The target was a DUF6455 domain-containing protein from Paracoccaceae, possibly a single domain of a larger chain. Its site spanned two stretches, one around a loop tryptophan and the other running from a helix into the C-terminal tail. The binder was a nanobody of 124 residues, numbered sequentially along the chain rather than by an antibody scheme. All structures and effects on binding described here were computed predictions, not measurements.

Target sequence: MMGYVEAPKAWGLTRGMGRVVGVNLTDAVVEGWLTRGELADLVDRCQACGRSEDCTRWLAHVVRAEALPAFCPNKAGIESLVAR

Starting nanobody: EVQLVESGGGLVQPGGSLRLSCAASGRTSSTNVMGWYRQAPGKGRELVAGIRSDDGHTGYADSVKGRFTISRDNAKNTLYLQMNSLRPEDTAVYYCAFTVGKYFQIRPSAVDYWGQGTLVTVSS

In the starting model, the binder's L47, F104 and I106 gathered around target W33. CDR3 residues 103 to 107 lay along the target's C-terminal stretch, with F104 and I106 making backbone hydrogen bonds to target S80. In CDR2, R52 formed a salt bridge with target E38, and H57 hydrogen-bonded to the backbone of target G32. Each round made substitutions in the parent sequence, meaning the best design up to that point, and was judged against it.

Round 1 tried G59F in CDR2, and the design ranked far lower. The glycine had only grazed target G32 and W33, and with phenylalanine there was no reliable model of the complex. A glycine at an interface can permit a close approach, so the ring may have had nowhere to go.

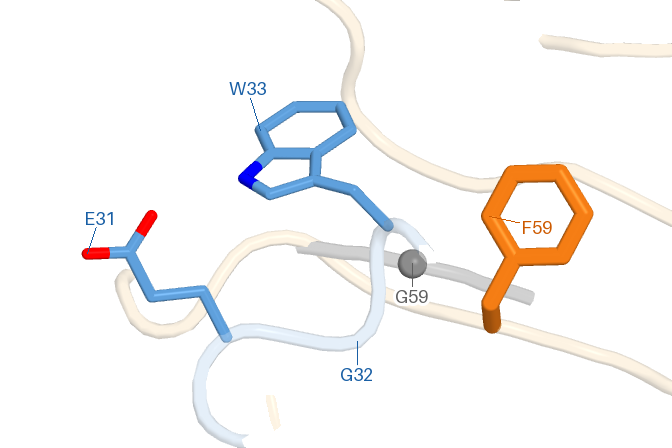
G59F beside target E31, G32 and W33, with the old side chain in gray, the new one in orange and target residues in blue. In every panel, a dashed line is a polar contact in that particular model; the text follows the consensus of the predictions, so the two can differ.

With I106V in CDR3, round 2 gave a lower predicted affinity. The isoleucine had packed against target W33, L81, V82 and A83, linking the two halves of the site. The valine variant could not be placed with confidence. Being one carbon shorter, valine perhaps spanned that hydrophobic surface less well.

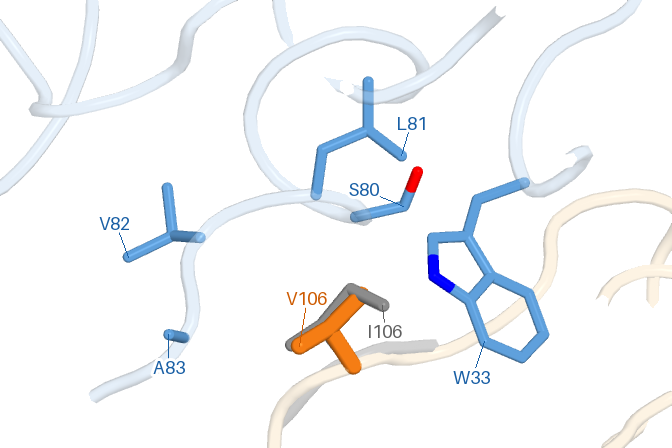
I106V with target W33 and S80 to A83.

Round 3 combined R52P in CDR2 with F104N in CDR3 and ranked lower. The pair removed both the arginine that bridged to target E38 and a ring that lay against target W33, while proline also restricted the backbone. No dependable pose emerged, and either substitution could have been responsible.

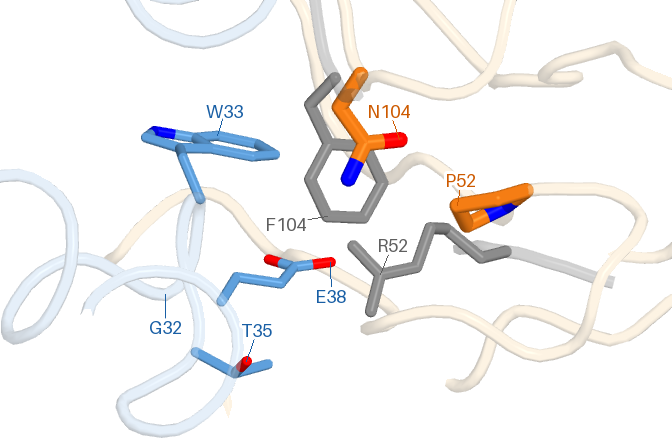
R52P/F104N with target G32, W33, T35 and E38.

Predicted affinity was much lower for I106N/R107Y, the CDR3 pair in round 4. Asparagine put a short polar group where isoleucine had met a hydrophobic patch, and tyrosine replaced a flexible arginine that had rested on target V82, A83 and R84. The binding mode became uncertain, and the two effects could not be separated.

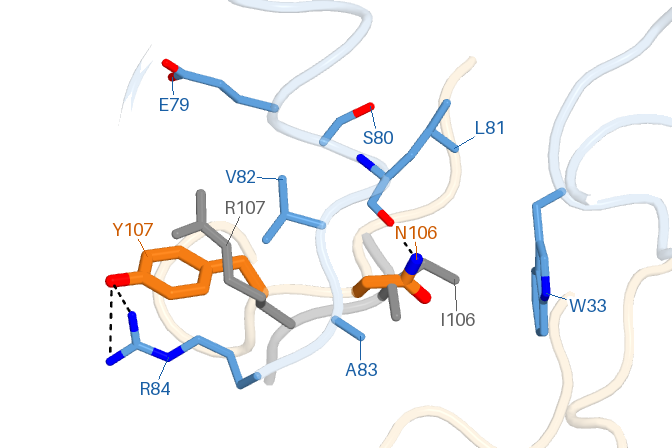
I106N/R107Y with target W33 and E79 to R84.

Round 5 made I106E alone, which ranked far below the parent sequence. No trustworthy pose was obtained. A carboxylate would probably be costly to bury against target W33 and L81, and it might also have been repelled by target E31 nearby.

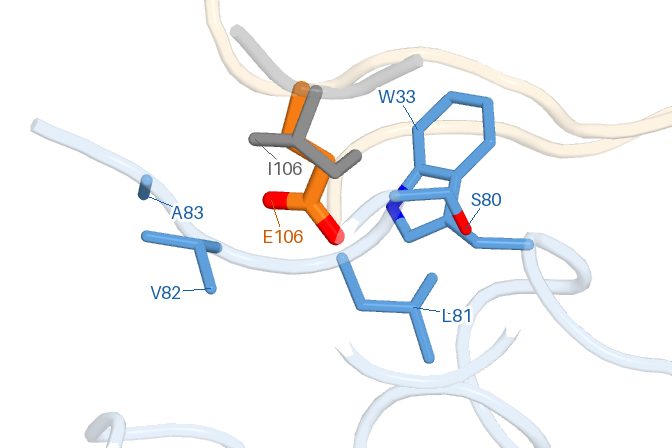
I106E with target W33 and S80 to A83.

In round 6, T31I/I106K ranked higher and became the parent sequence. Binder position 31, in CDR1, made no consistent target contact as either residue. K106 kept the packing on target W33 and L81 and the backbone hydrogen bond to S80, and it added a salt bridge to target E31, although it no longer packed on V82 or A83. Lysine's carbon chain can cover a hydrophobic surface while its charged tip reaches beyond it.

The rest of CDR3 adjusted too. Binder R107 gained a backbone hydrogen bond to target V82 and left A83, Y103 left target A76, and K102 was no longer close to the like charge of target R45. Lysine seemed the likelier source of the gain, but neither substitution was tested alone.

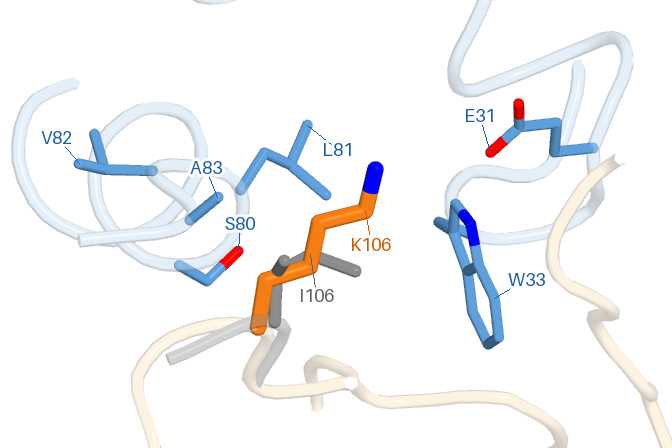
I106K with target E31, W33 and S80 to A83.

Round 7 introduced G50L in CDR2, and predicted affinity was far lower. The glycine had been in marginal contact with target W33. Leucine might have been expected to pack well on a tryptophan, but the complex lost any well-defined pose, suggesting that there was little room to fill.

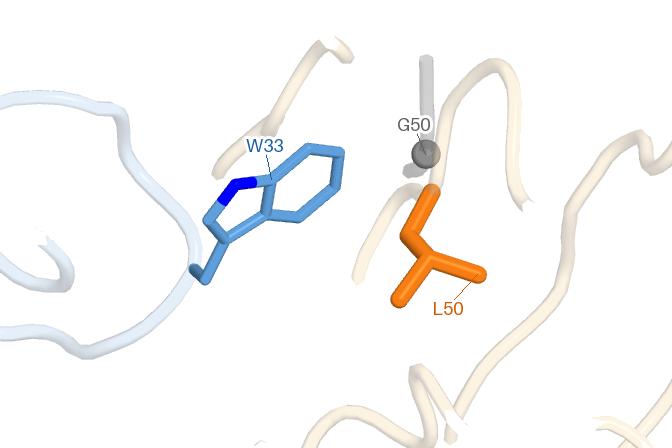
G50L beside target W33.

Y103F, the CDR3 substitution of round 8, ranked lower. The tyrosine had packed on target L34, G77 and S80 and hydrogen-bonded to target R45. Lacking the hydroxyl, phenylalanine retained only the G77 and S80 contacts, and binder R107 lost its backbone bond to target V82. A purely nonpolar ring may have been a poor match for this partly charged edge of the site.

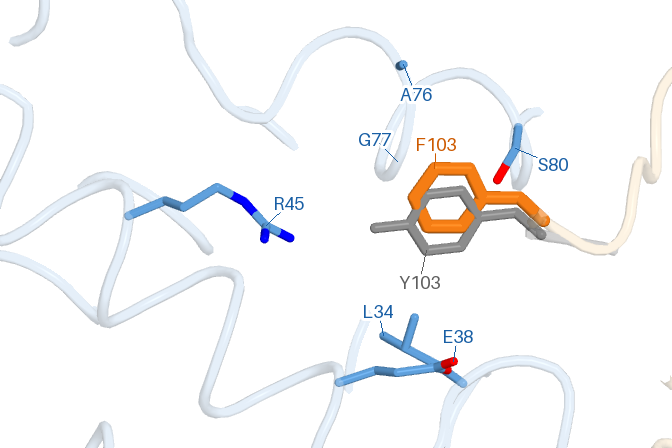
Y103F with target L34, E38, R45, A76, G77 and S80.

Round 9 tested G50Y, which ranked much lower. The light touch of glycine on target W33 gave way to a complex that could not be confidently modelled. As with leucine, crowding was a plausible cause, and the possibility of aromatic stacking did not appear to compensate.

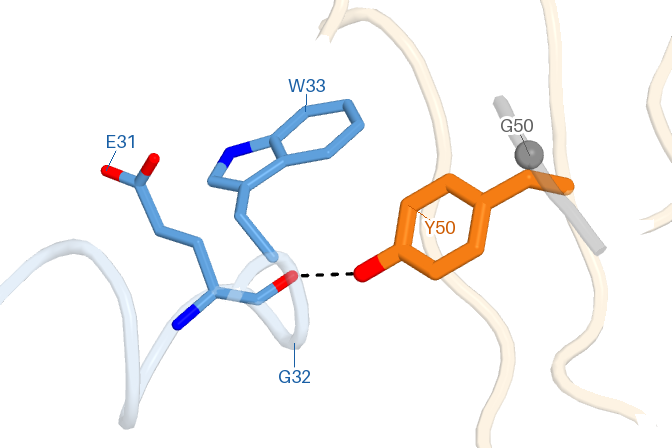
G50Y with target E31, G32 and W33.

Y103M in round 10 left predicted affinity about unchanged, and the parent sequence was kept. Methionine packed on target E38 in place of all the tyrosine's contacts, and the backbone bond between binder R107 and target V82 again disappeared. Neither that bond nor the one to target R45 therefore looked essential, and their loss could not by itself explain the phenylalanine result.

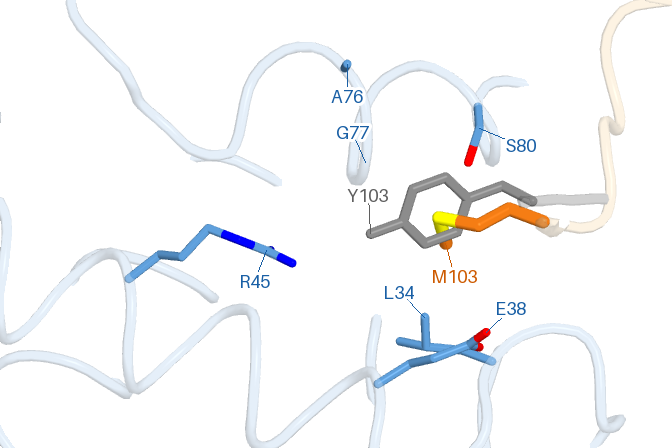
Y103M with target L34, E38, R45, A76, G77 and S80.

Round 11 paired G50N/H57F, both in CDR2, and ranked far lower. The histidine had packed on target T35 and hydrogen-bonded to the backbone of G32, a bond that a phenylalanine ring cannot make. Asparagine meanwhile added bulk beside target W33. There was no credible pose, and the earlier results at position 50 meant that the drop could not be pinned on H57F.

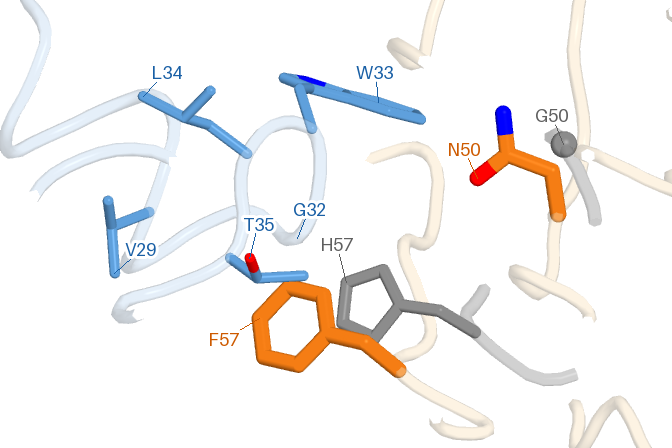
G50N/H57F with target V29 and G32 to T35.

Predicted affinity was higher with Y103R in round 12, and this design became the parent sequence. Arginine packed along target A76, G77 and S80, giving up the tyrosine's contact with L34 and its hydrogen bond to R45. A long, flexible side chain with a polar end may have suited this helix surface. No new salt bridge appeared, however, and the contacts only partly accounted for the gain.

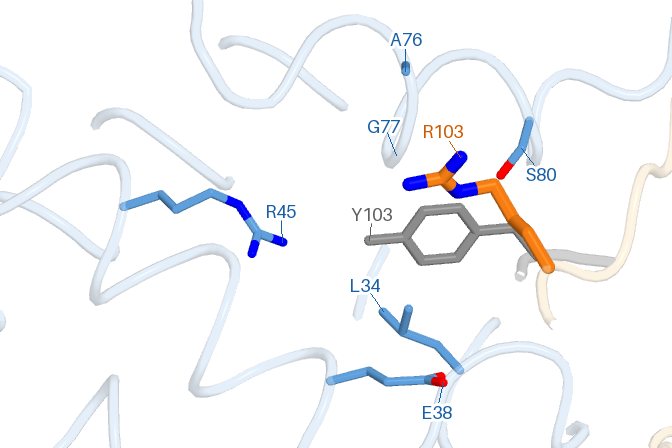
Y103R with target L34, E38, R45, A76, G77 and S80.

Round 13 made G50I/R103Y and ranked far lower. It placed a branched side chain next to target W33 and withdrew the arginine from target A76, G77 and S80, leaving the pose unresolved. Tyrosine at 103 had supported a defined complex before, so G50I was the likelier cause of most of the loss.

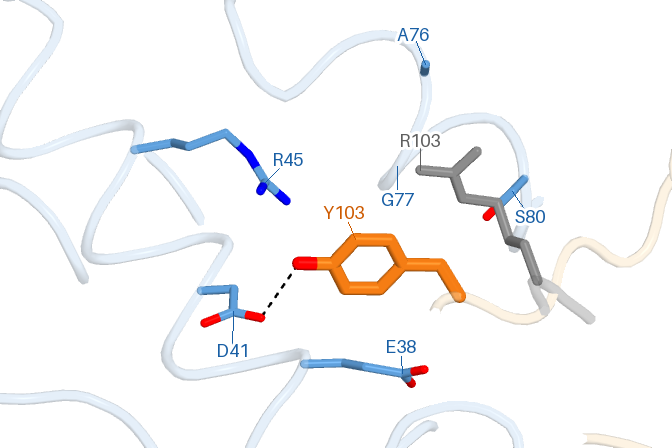
R103Y with target E38, D41, R45, A76, G77 and S80.

V33T, in the binder's CDR1, ranked higher in round 14 and was carried into the parent sequence. Neither valine nor the similarly shaped but polar threonine made a lasting contact with the target. The only contact reported to change was the salt bridge from binder K106 to target E31, which was lost. The contacts thus did not explain the improvement, which may have reflected an indirect effect on the binder's loops. The salt bridge itself appeared dispensable.

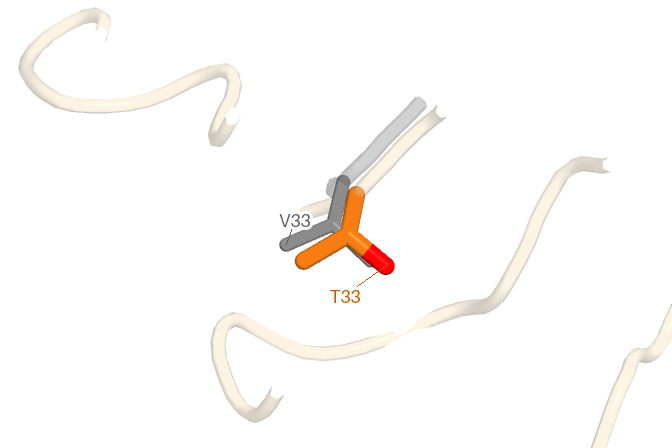
V33T in the binder, with no target residue close enough to be drawn.

For G59L/R103Y in round 15, predicted affinity was much lower. Leucine packed on target G32 and W33, which glycine had only brushed. Tyrosine contacted target L34, A76, G77 and S80 and recovered its hydrogen bond to R45, while binder R52 gained one to the backbone of target W33.

Against this, binder Y60 and K65 lost their hydrogen bonds to the backbone of target E31 and V30, respectively. Binder D62 moved away from the like charge of target E31, but K102 again came near target R45. Leucine may have pushed the framework off the target, which would fit the G59F result, although the return to tyrosine probably contributed as well.

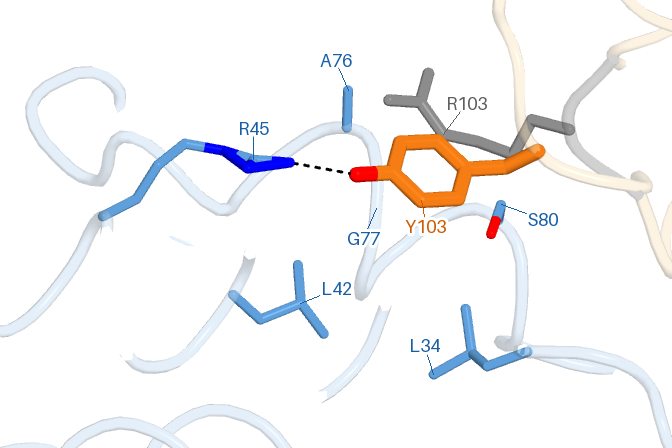
R103Y with target L34, L42, R45, A76, G77 and S80.

Round 16 tried G50T, and the design ranked far beneath the parent sequence. Even this fairly small side chain, replacing the glycine at the edge of target W33, left no convincing pose. Polar and nonpolar replacements had fared alike, pointing to a need for space or for a backbone shape that glycine allows.

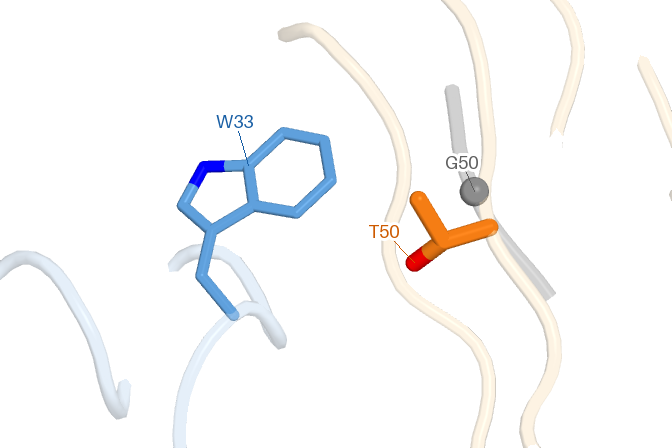
G50T beside target W33.

R103P gave a lower predicted affinity in round 17. Where arginine had lain along target A76, G77 and S80, proline made only glancing contact with S80. The neighboring binder residue F104 also lost its backbone hydrogen bond to S80. Proline probably lacked the reach for the helix and bent the loop away from its pairing with the target.

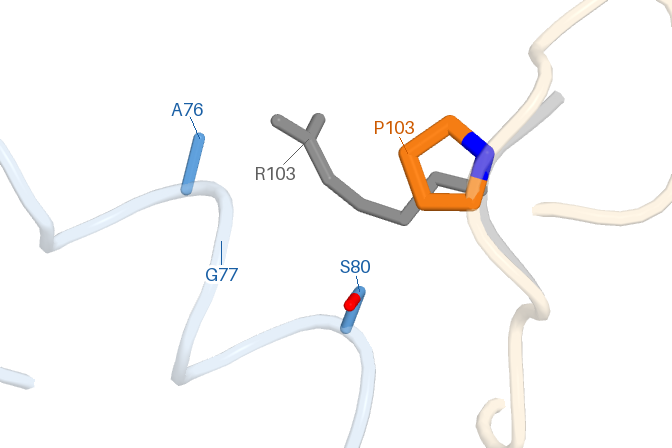
R103P with target A76, G77 and S80.

In round 18, K106F ranked much lower. The lysine had been packing on target W33, L81 and A83 while its backbone bonded to S80, and the phenylalanine variant had no reliable placement. Hydrophobicity alone was evidently not enough here, and a broad, rigid ring may not have fitted where isoleucine and lysine did.

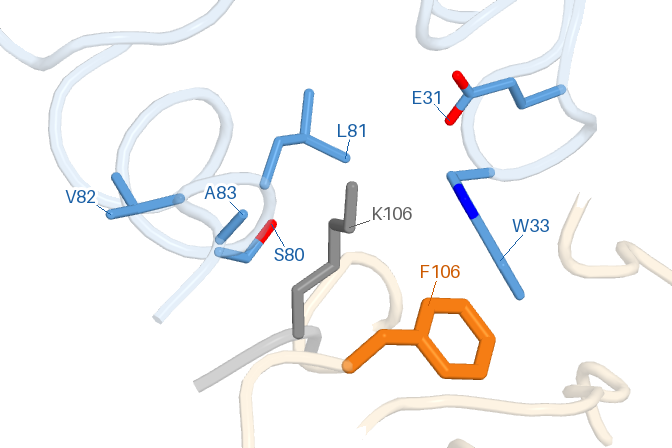
K106F with target E31, W33 and S80 to A83.

The best design came from round 14 and carried T31I/V33T/Y103R/I106K. It ranked far higher than the starting nanobody, although its modelled interface was only moderately confident.

Final nanobody: EVQLVESGGGLVQPGGSLRLSCAASGRTSSINTMGWYRQAPGKGRELVAGIRSDDGHTGYADSVKGRFTISRDNAKNTLYLQMNSLRPEDTAVYYCAFTVGKRFQKRPSAVDYWGQGTLVTVSS

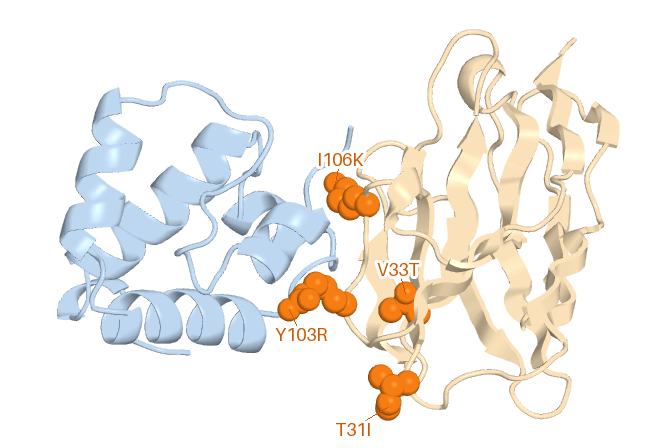
The final complex, with the target in pale blue, the binder in pale orange and side chains that differ from the start as orange spheres.

Overall, the predictions favored a binder that enclosed target W33 with L47, F104 and K106 and paired its CDR3 backbone with the target's C-terminal stretch, through F104 and K106 to S80 and through R107 to V82. Binder position 106 appeared to need a slender side chain with enough carbon length to cover target W33 and L81. Lysine, introduced alongside T31I, was in the best design, whereas valine, glutamate and phenylalanine were disfavored. At binder position 103, arginine along target A76, G77 and S80 ranked highest, tyrosine and methionine were comparable, and phenylalanine and proline ranked lower. Threonine was preferred to valine at binder position 33, without a direct contact to explain it.

On the other side of the site, the preferred models kept the salt bridge from binder R52 to target E38 and the hydrogen bonds from binder H57, Y60 and K65 to the backbone of target G32, E31 and V30, respectively. None of these was tested in isolation, nor were F104 and R107. The most consistent predicted preference was for glycine at binder positions 50 and 59. Every design that put a side chain at either ranked far lower, so the predictions favored leaving the space beside target G32 and W33 unfilled.